The target is the pilus assembly protein PilZ from Lysobacter.

Target sequence: MSDVDFRSRRHKPRRDVEGRVEVTDCMTGKVVGRIGNLSESGMLLLVDGQLRADALYQLRFDLSSVAPGNDPVQVGAQVLWLDPDAVQGRTWAGLHFIHLPPGQRRRLQAWIERGSG

Starting binder sequence: RKERFRRALRGQKEYFKEQAPGNWKELARRFLRIAMLNLKDLSEYFGLSEKEVREVIEEVMEEVDRE

Here is the predicted structure of the unmutated complex.
Amino acid sequence: MSDVDFRSRRHKPRRDVEGRVEVTDCMTGKVVGRIGNLSESGMLLLVDGQLRADALYQLRFDLSSVAPGNDPVQVGAQVLWLDPDAVQGRTWAGLHFIHLPPGQRRRLQAWIERGSG
Amino acid sequence: RKERFRRALRGQKEYFKEQAPGNWKELARRFLRIAMLNLKDLSEYFGLSEKEVREVIEEVMEEVDRE
Repeated sequence: MSDVDFRSRRHKPRRDVEGRVEVTDCMTGKVVGRIGNLSESGMLLLVDGQLRADALYQLRFDLSSVAPGNDPVQVGAQVLWLDPDAVQGRTWAGLHFIHLPPGQRRRLQAWIERGSG
Repeated sequence: RKERFRRALRGQKEYFKEQAPGNWKELARRFLRIAMLNLKDLSEYFGLSEKEVREVIEEVMEEVDRE
């Protein structure tokens, strides 16, 4: 019955970003990384420089280069974990969104659903 | 829950000290003012009342002012 609809909202599909989309810290104006993938609730980020686990950030990114018709997104997020593989020179971060304006959330969800199948 | 939120705000404060030592206080205050505009979202995310969220933000603001 409604369990399928309920299950849909519990499964947070992710969509890989197939181009270079930089993420900027709104407060410092500095690029903090590039998006690996997105869901409605979070982001996998390839970190550029350093981030602090557990810290809160105000971030922005622009999907227009890989998803024409999308406006820039500004979102509050927490860094949940870092994968500090210093040997390969790559650090991955998992982020969870705290606040994303409803219009931006709907547009992000639509883009993810079109690409995740 | 309060302590997780406090640590999260302090984490960003320390990040500003590392990234922008010349004006980190101004960035921290601006960030905390933005947090004050988002009490409902923070309350839901951290599982705190809006009053508790406000109290922690004010606490960290005082820390910024003292340092």

Every structure and binding outcome here is a computer model's prediction, and none has been measured.

What happens with Leu37Met, in the binder's second helix, where the leucine has no lasting contact with the target? The mutation is predicted to be neutral, and the starting design remains the template. Methionine finds no steady partner either, and the binder's neighboring Asn38 loses its contact with target His99. Exchanging similar hydrophobic residues away from the target probably matters little.

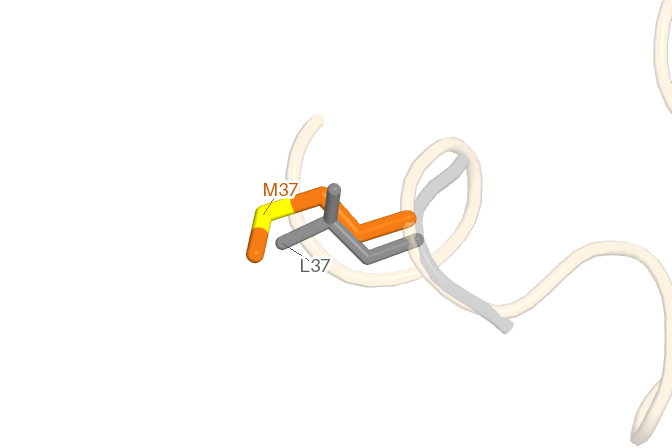
Leu37Met is shown with the old side chain in gray and the new in orange; target residues, blue in these close-ups, are too distant to be drawn here. The close-ups each come from a single predicted structure, whose polar contacts are dashed; the text follows the consensus of the predictions, so the two can differ.

How does Ala8Asn fare, in the first helix, where the alanine rests against target Leu56? The calculation strongly disfavors it. Asparagine keeps that contact, packs against target Asp54, and hydrogen bonds to the Asp54 backbone and to target Gln78, while binder Arg30 loses touch with target Met27. The new bonds may not repay the cost of stripping water from an amide and fitting it where a methyl group sat.

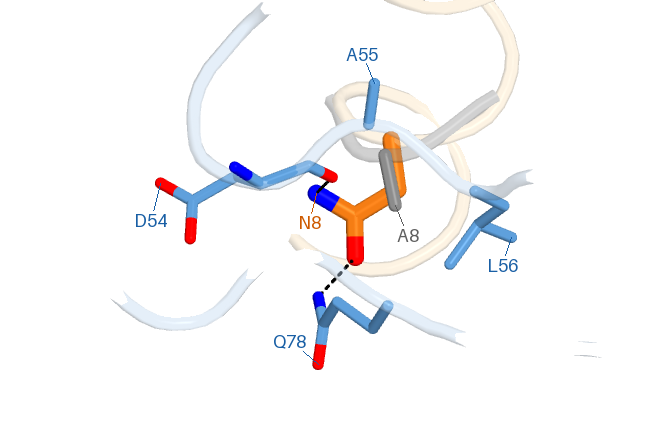
Ala8Asn is shown with target Asp54, Ala55, Leu56 and Gln78.

And Glu18Tyr, which replaces a first-helix glutamate that forms a salt bridge with target Arg52? This mutant is inferior by the score. Tyrosine instead packs against target Gln50 and hydrogen bonds to it. A neutral contact there seems a poor trade for a charge pair with the arginine.

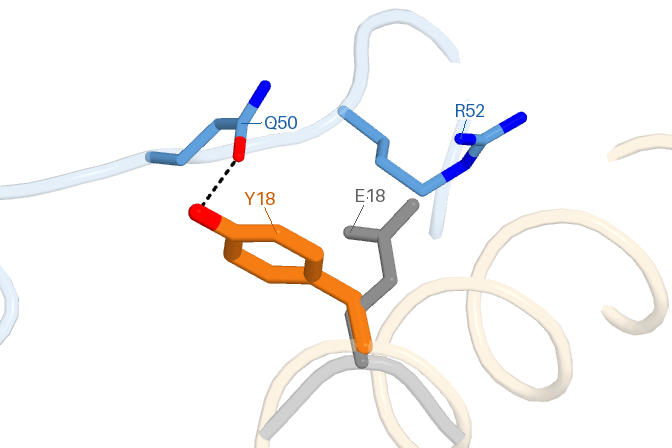
Glu18Tyr is shown with target Gln50 and Arg52.

What about Phe46Ile, where the second-helix phenylalanine lies against target Leu56? It is predicted to be severely deleterious, and the model can no longer place the binder with confidence. Both residues are hydrophobic, but the shorter, branched isoleucine may lack the ring's reach and flat surface.

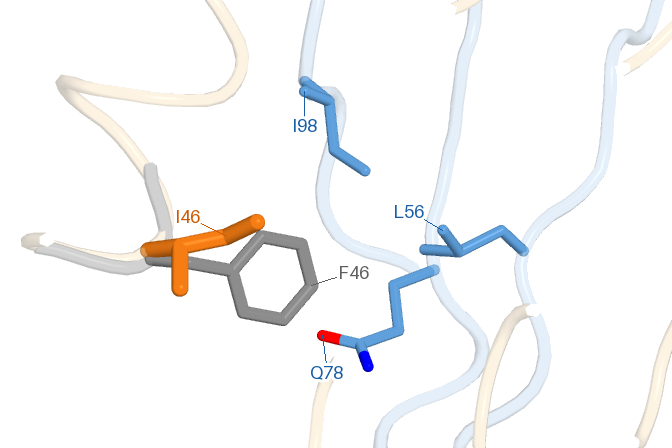
Phe46Ile is shown with target Leu56, Gln78 and Ile98.

Suppose Leu27Gln and Arg30Lys are made together in the second helix: what follows? Binder Leu27 only grazes target Met27 and Thr28, and binder Arg30 packs against that same methionine. The pair is far inferior by the score. The glutamine hydrogen bonds to the backbone of target Met27, and the lysine preserves the arginine's contact. A polar group may be unwelcome beside the methionine, but neither mutation can be blamed separately.

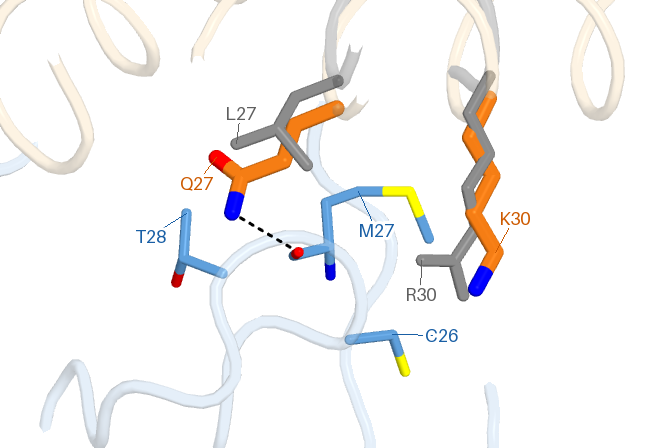
Leu27Gln and Arg30Lys are shown with target Cys26, Met27 and Thr28.

Where does Tyr45Ala lead? This second-helix tyrosine hydrogen bonds to target Gln78 and packs against Gln78, His96 and Ile98. The mutant is heavily disfavored by the calculation, which finds no reliable binding arrangement. A methyl group can neither span three residues nor make the hydrogen bond, so the tyrosine is likely an anchor.

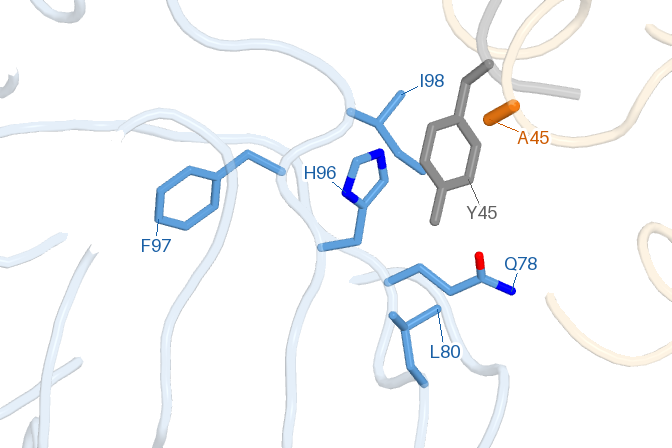
Tyr45Ala is shown with target Gln78, Leu80, His96, Phe97 and Ile98.

How about Gln12Val, where the first-helix glutamine leans on target Leu56 and Tyr57? The mutation is predicted to be beneficial, and this mutant becomes the template. Valine packs against target Leu56, and binder Phe31 gains a contact with target Gln58. A compact nonpolar side chain probably suits this hydrophobic patch better than an amide does, and may let its neighbors settle closer.

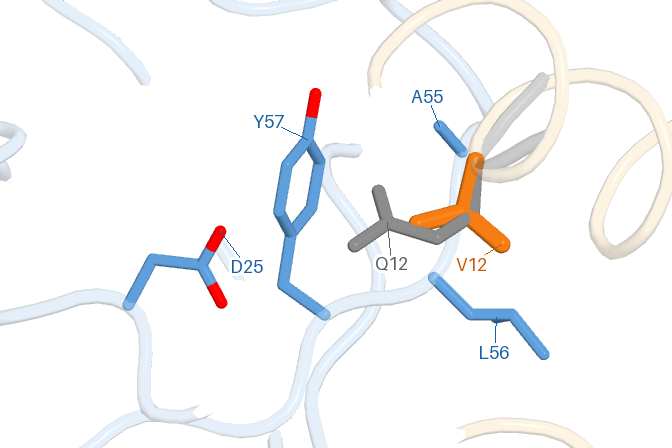
Gln12Val is shown with target Asp25, Ala55, Leu56 and Tyr57.

What does Phe5Tyr do to the new template, given that this first-helix ring packed against target Leu56 in the starting design? The score falls far below the template's, and the binder's placement becomes uncertain. The only addition is a hydroxyl, which may crowd its neighbors or be buried without a partner.

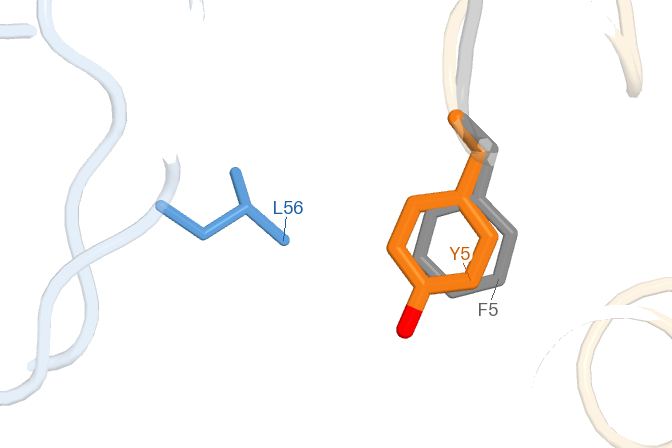
Phe5Tyr is shown with target Leu56, the mutant overlaid on the template's pose.

One helical turn along, binder Leu9 also touches target Leu56, so what comes of Leu9Phe? It is predicted to be strongly deleterious. The ring keeps the contact, and binder Val12 picks up target Ala55. However, binder Phe5 leaves target Leu56, binder Ala8 loses a backbone-to-backbone hydrogen bond with that leucine, and binder Tyr15 leaves target Leu51. The extra bulk seems to pry the first helix out of its close fit.

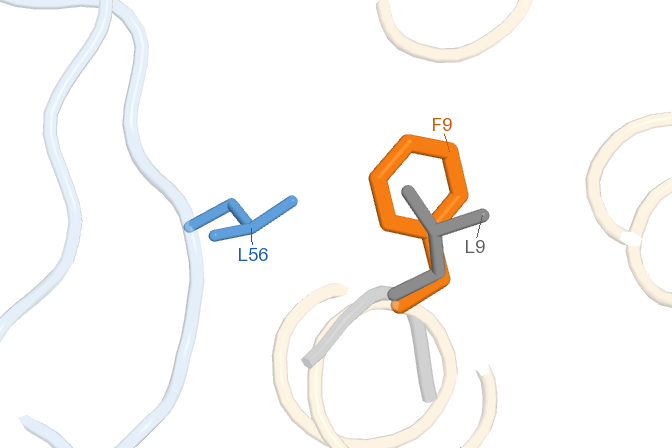
Leu9Phe is shown with target Leu56.

What if Tyr15Leu and Phe31Leu are combined, one in each helix? Binder Tyr15 packs against target Leu51, Arg52 and Tyr57, while binder Phe31 reaches target Met27, Leu56, Tyr57 and Gln58. The calculation disfavors the pair by a wide margin. The binder adopts another pose, with Leu15 on target Ala53 and Leu31 on target Leu80. The two rings probably help set its orientation, though their shares cannot be separated here.

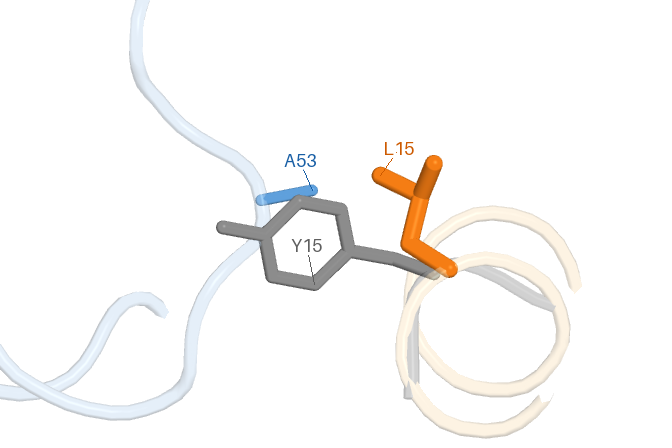
Tyr15Leu is shown with target Ala53, the template binder overlaid on the mutant's pose.

How do Lys2Val and Leu27Ile perform together? Binder Lys2, at the start of the first helix, has no stable target contact, and binder Leu27 now packs against target Met27 and Thr28. This mutant is superior by the score and becomes the template, carrying both mutations along with Val12. Val2 also lacks a steady partner, Ile27 touches only target Met27, and binder Leu42 loses its contact with target Ile98. These contacts do not explain the gain, and neither mutation can claim it alone.

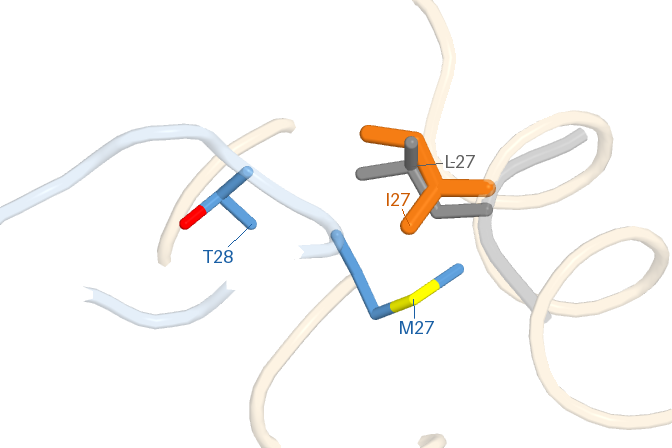
Leu27Ile is shown with target Met27 and Thr28.

What is the effect of Arg30Tyr, where the binder's arginine lies along target Met27? The mutant is markedly inferior by the score. Tyrosine still packs against the methionine, but binder Gln19 loses a hydrogen bond to target Lys30. A rigid ring may fit this edge less well than the flexible arginine, unsettling nearby contacts.

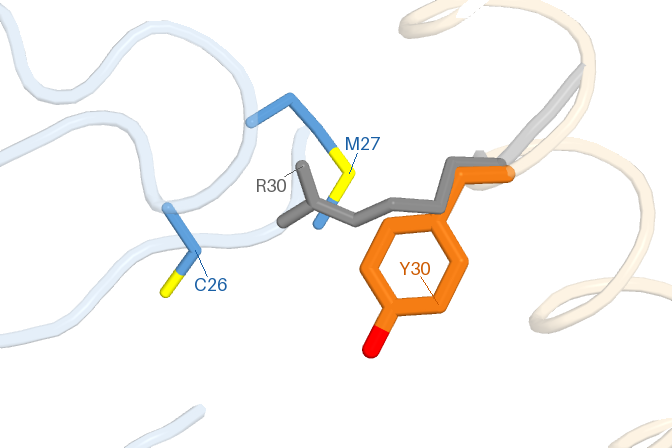
Arg30Tyr is shown with target Cys26 and Met27.

What should we expect from Glu18Asp with Phe31Asn? Binder Glu18 pairs with target Arg52, and binder Phe31 covers target Met27, Leu56, Tyr57 and Gln58. The combination is predicted to be deleterious. Aspartate retains the salt bridge, but asparagine keeps only target Met27, while binder Ile34 and Leu42 pick up target Gln58 and Ile98, respectively. The lost aromatic packing is the likelier cause, although the shorter acid may contribute.

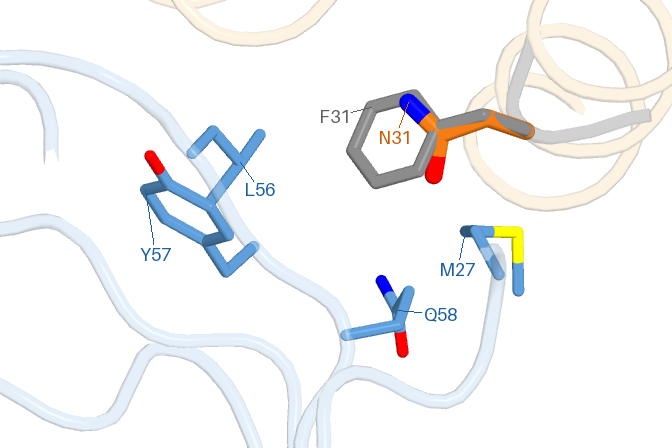
Phe31Asn is shown with target Met27, Leu56, Tyr57 and Gln58.

And Arg7Val with Glu14Ser, both in the first helix? Binder Arg7 just brushes target Asp54, and binder Glu14 rests against target Arg52. The calculation strongly disfavors this mutant. Neither new residue holds a contact and the pose shifts, parting binder Tyr15 from target Arg52, binder Arg30 from target Met27, and binder Asp41 from target His99. Both old residues sat near opposite charges, so either or both may have helped align the helix.

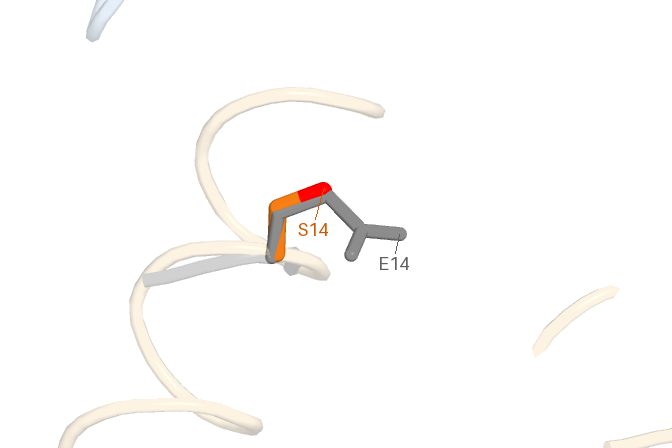
Glu14Ser is shown with the template binder overlaid on the mutant's pose and no target residue near enough to draw.

What happens with Tyr15Val alone, in a template where this tyrosine packs against target Arg52 and Tyr57? It is predicted to be highly deleterious. Valine still touches both residues, so the list of partners does not explain the drop. It presumably covers much less of them than the ring does.

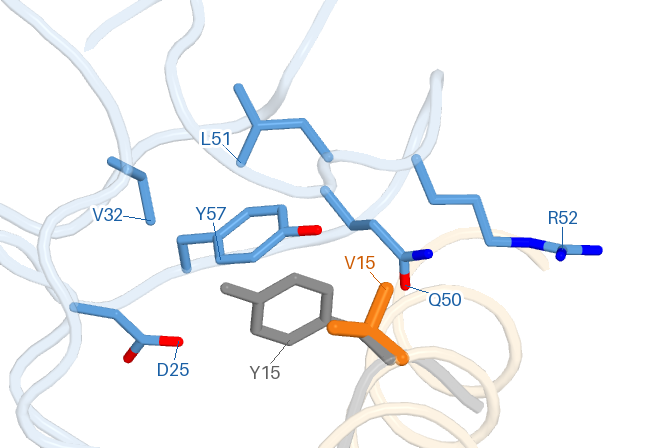
Tyr15Val is shown with target Asp25, Val32, Gln50, Leu51, Arg52 and Tyr57.

How does Tyr15Phe compare, replacing the same tyrosine against target Arg52 and Tyr57? It is far inferior to the template by the score, and no dependable pose emerges. Ring size alone therefore seems insufficient. The hydroxyl appears to matter, although no steady hydrogen bond to the target shows why.

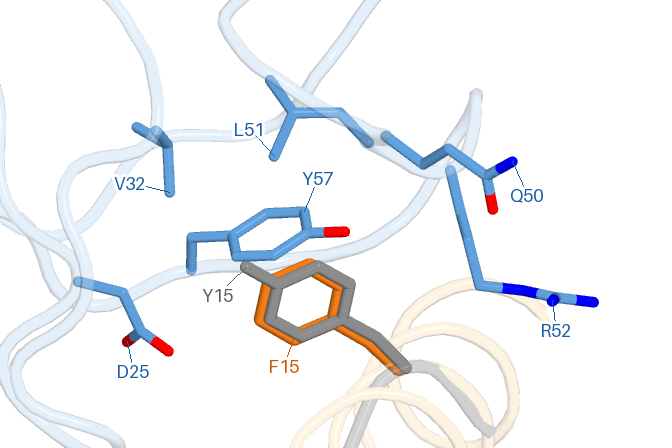
Tyr15Phe is shown with target Asp25, Val32, Gln50, Leu51, Arg52 and Tyr57, the mutant overlaid on the template's pose.

What about Tyr15Met together with Tyr45Ala? The first tyrosine sits on target Arg52 and Tyr57, and the second on target Gln78, His96 and Ile98. The pair is sharply disfavored by the calculation, and the model cannot settle on a complex. Tyr45Ala alone did as much to the starting design, so this says little about methionine at position 15.

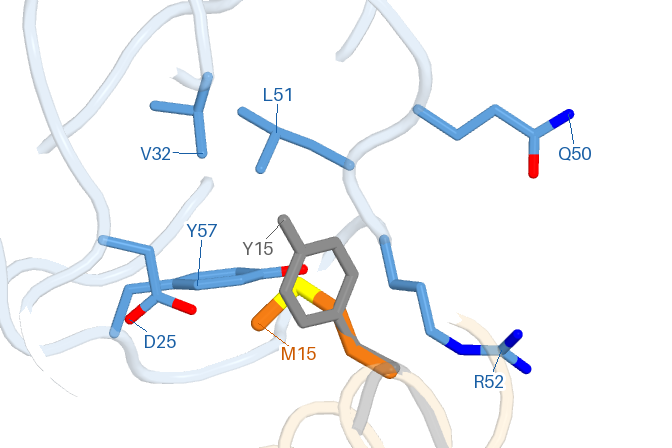
Tyr15Met is shown with target Asp25, Val32, Gln50, Leu51, Arg52 and Tyr57, the mutant overlaid on the template's pose.

Where does Val12Trp leave us, given that the template's valine touches target Leu56 and Tyr57? The mutation is predicted to be strongly deleterious. Tryptophan keeps only Leu56, while binder Leu9 regains a contact with that leucine. Since valine outscores both glutamine and tryptophan, the site appears to want a side chain that is small as well as nonpolar.

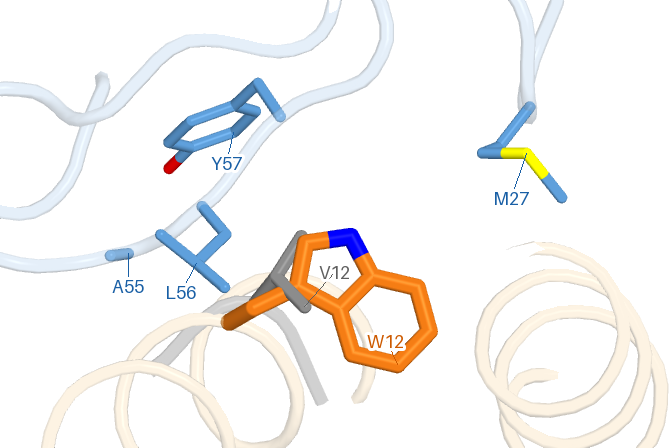
Val12Trp is shown with target Met27, Ala55, Leu56 and Tyr57.

What comes of Phe31Leu with Tyr45Arg, both in the second helix? Binder Phe31 packs against target Met27, Leu56, Tyr57 and Gln58, while binder Tyr45 hydrogen bonds to target Gln78 and also contacts His96 and Ile98. The mutant is much inferior by the score, with no trustworthy placement on the target. Losing two broad rings probably removes too much packing, but the cost of each is unresolved.

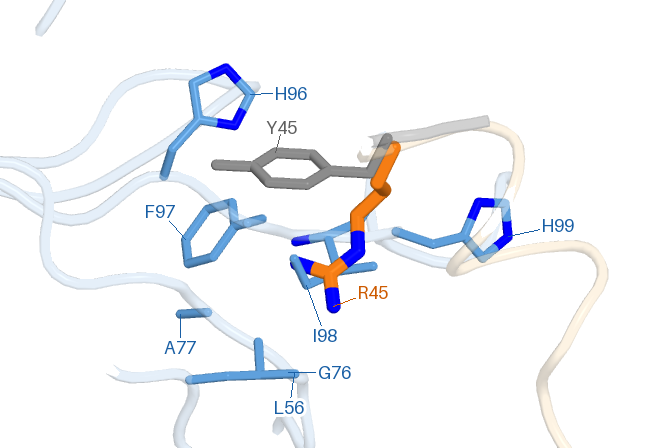
Tyr45Arg is shown with target Leu56, Gly76, Ala77, His96, Phe97, Ile98 and His99, the mutant overlaid on the template's pose.

The best design overall carries Lys2Val, Gln12Val and Leu27Ile. It is far superior to the starting design by the score, and its interface is predicted with confidence.

Final binder sequence: RVERFRRALRGVKEYFKEQAPGNWKEIARRFLRIAMLNLKDLSEYFGLSEKEVREVIEEVMEEVDRE

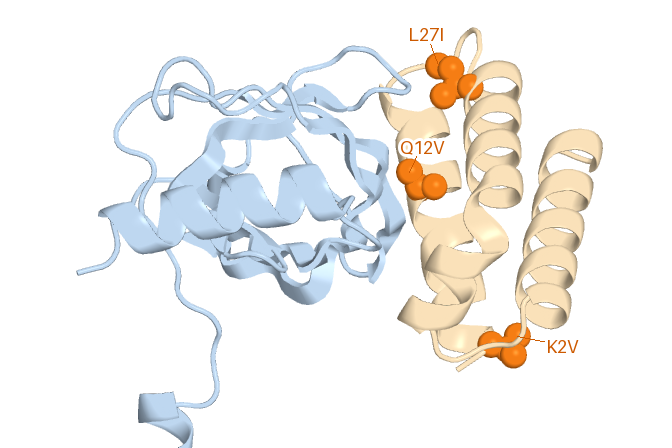
The whole final complex is shown with the target in pale blue, the binder in pale orange, and side chains that differ from the start as orange spheres.

So what does PilZ want from a binder? The predictions favor close, mostly nonpolar packing over target Leu56, Tyr57 and Met27. On the binder, that means a small alanine at position 8, whose backbone hydrogen bonds to target Leu56, and a compact valine at 12. Phe31 spans the patch, and Ile27 and Arg30 lie against the methionine, though the evidence for positions 27 and 31 comes only from paired mutations. Binder Phe16 and Ile34 also touch that methionine but are untested.

On either side, the calculation favors a binder tyrosine: Tyr15 against target Arg52 and Tyr57, and Tyr45 against target Gln78, His96 and Ile98. It also favors an acid at binder position 18 to pair with target Arg52, probably supported by binder Glu14. Binder Phe5, Leu9 and Phe46 are best kept, even though in the final model the first two have no steady target contact and the third rests on target Gln78.

The predictions argue against added bulk at binder positions 9 and 12, a ring at 30, added polar groups at 5 and 8, and trimming the interface aromatics. Several disfavored mutants gain hydrogen bonds, so a new bond is no reason to expect tighter binding if it costs a snug fit or a salt bridge.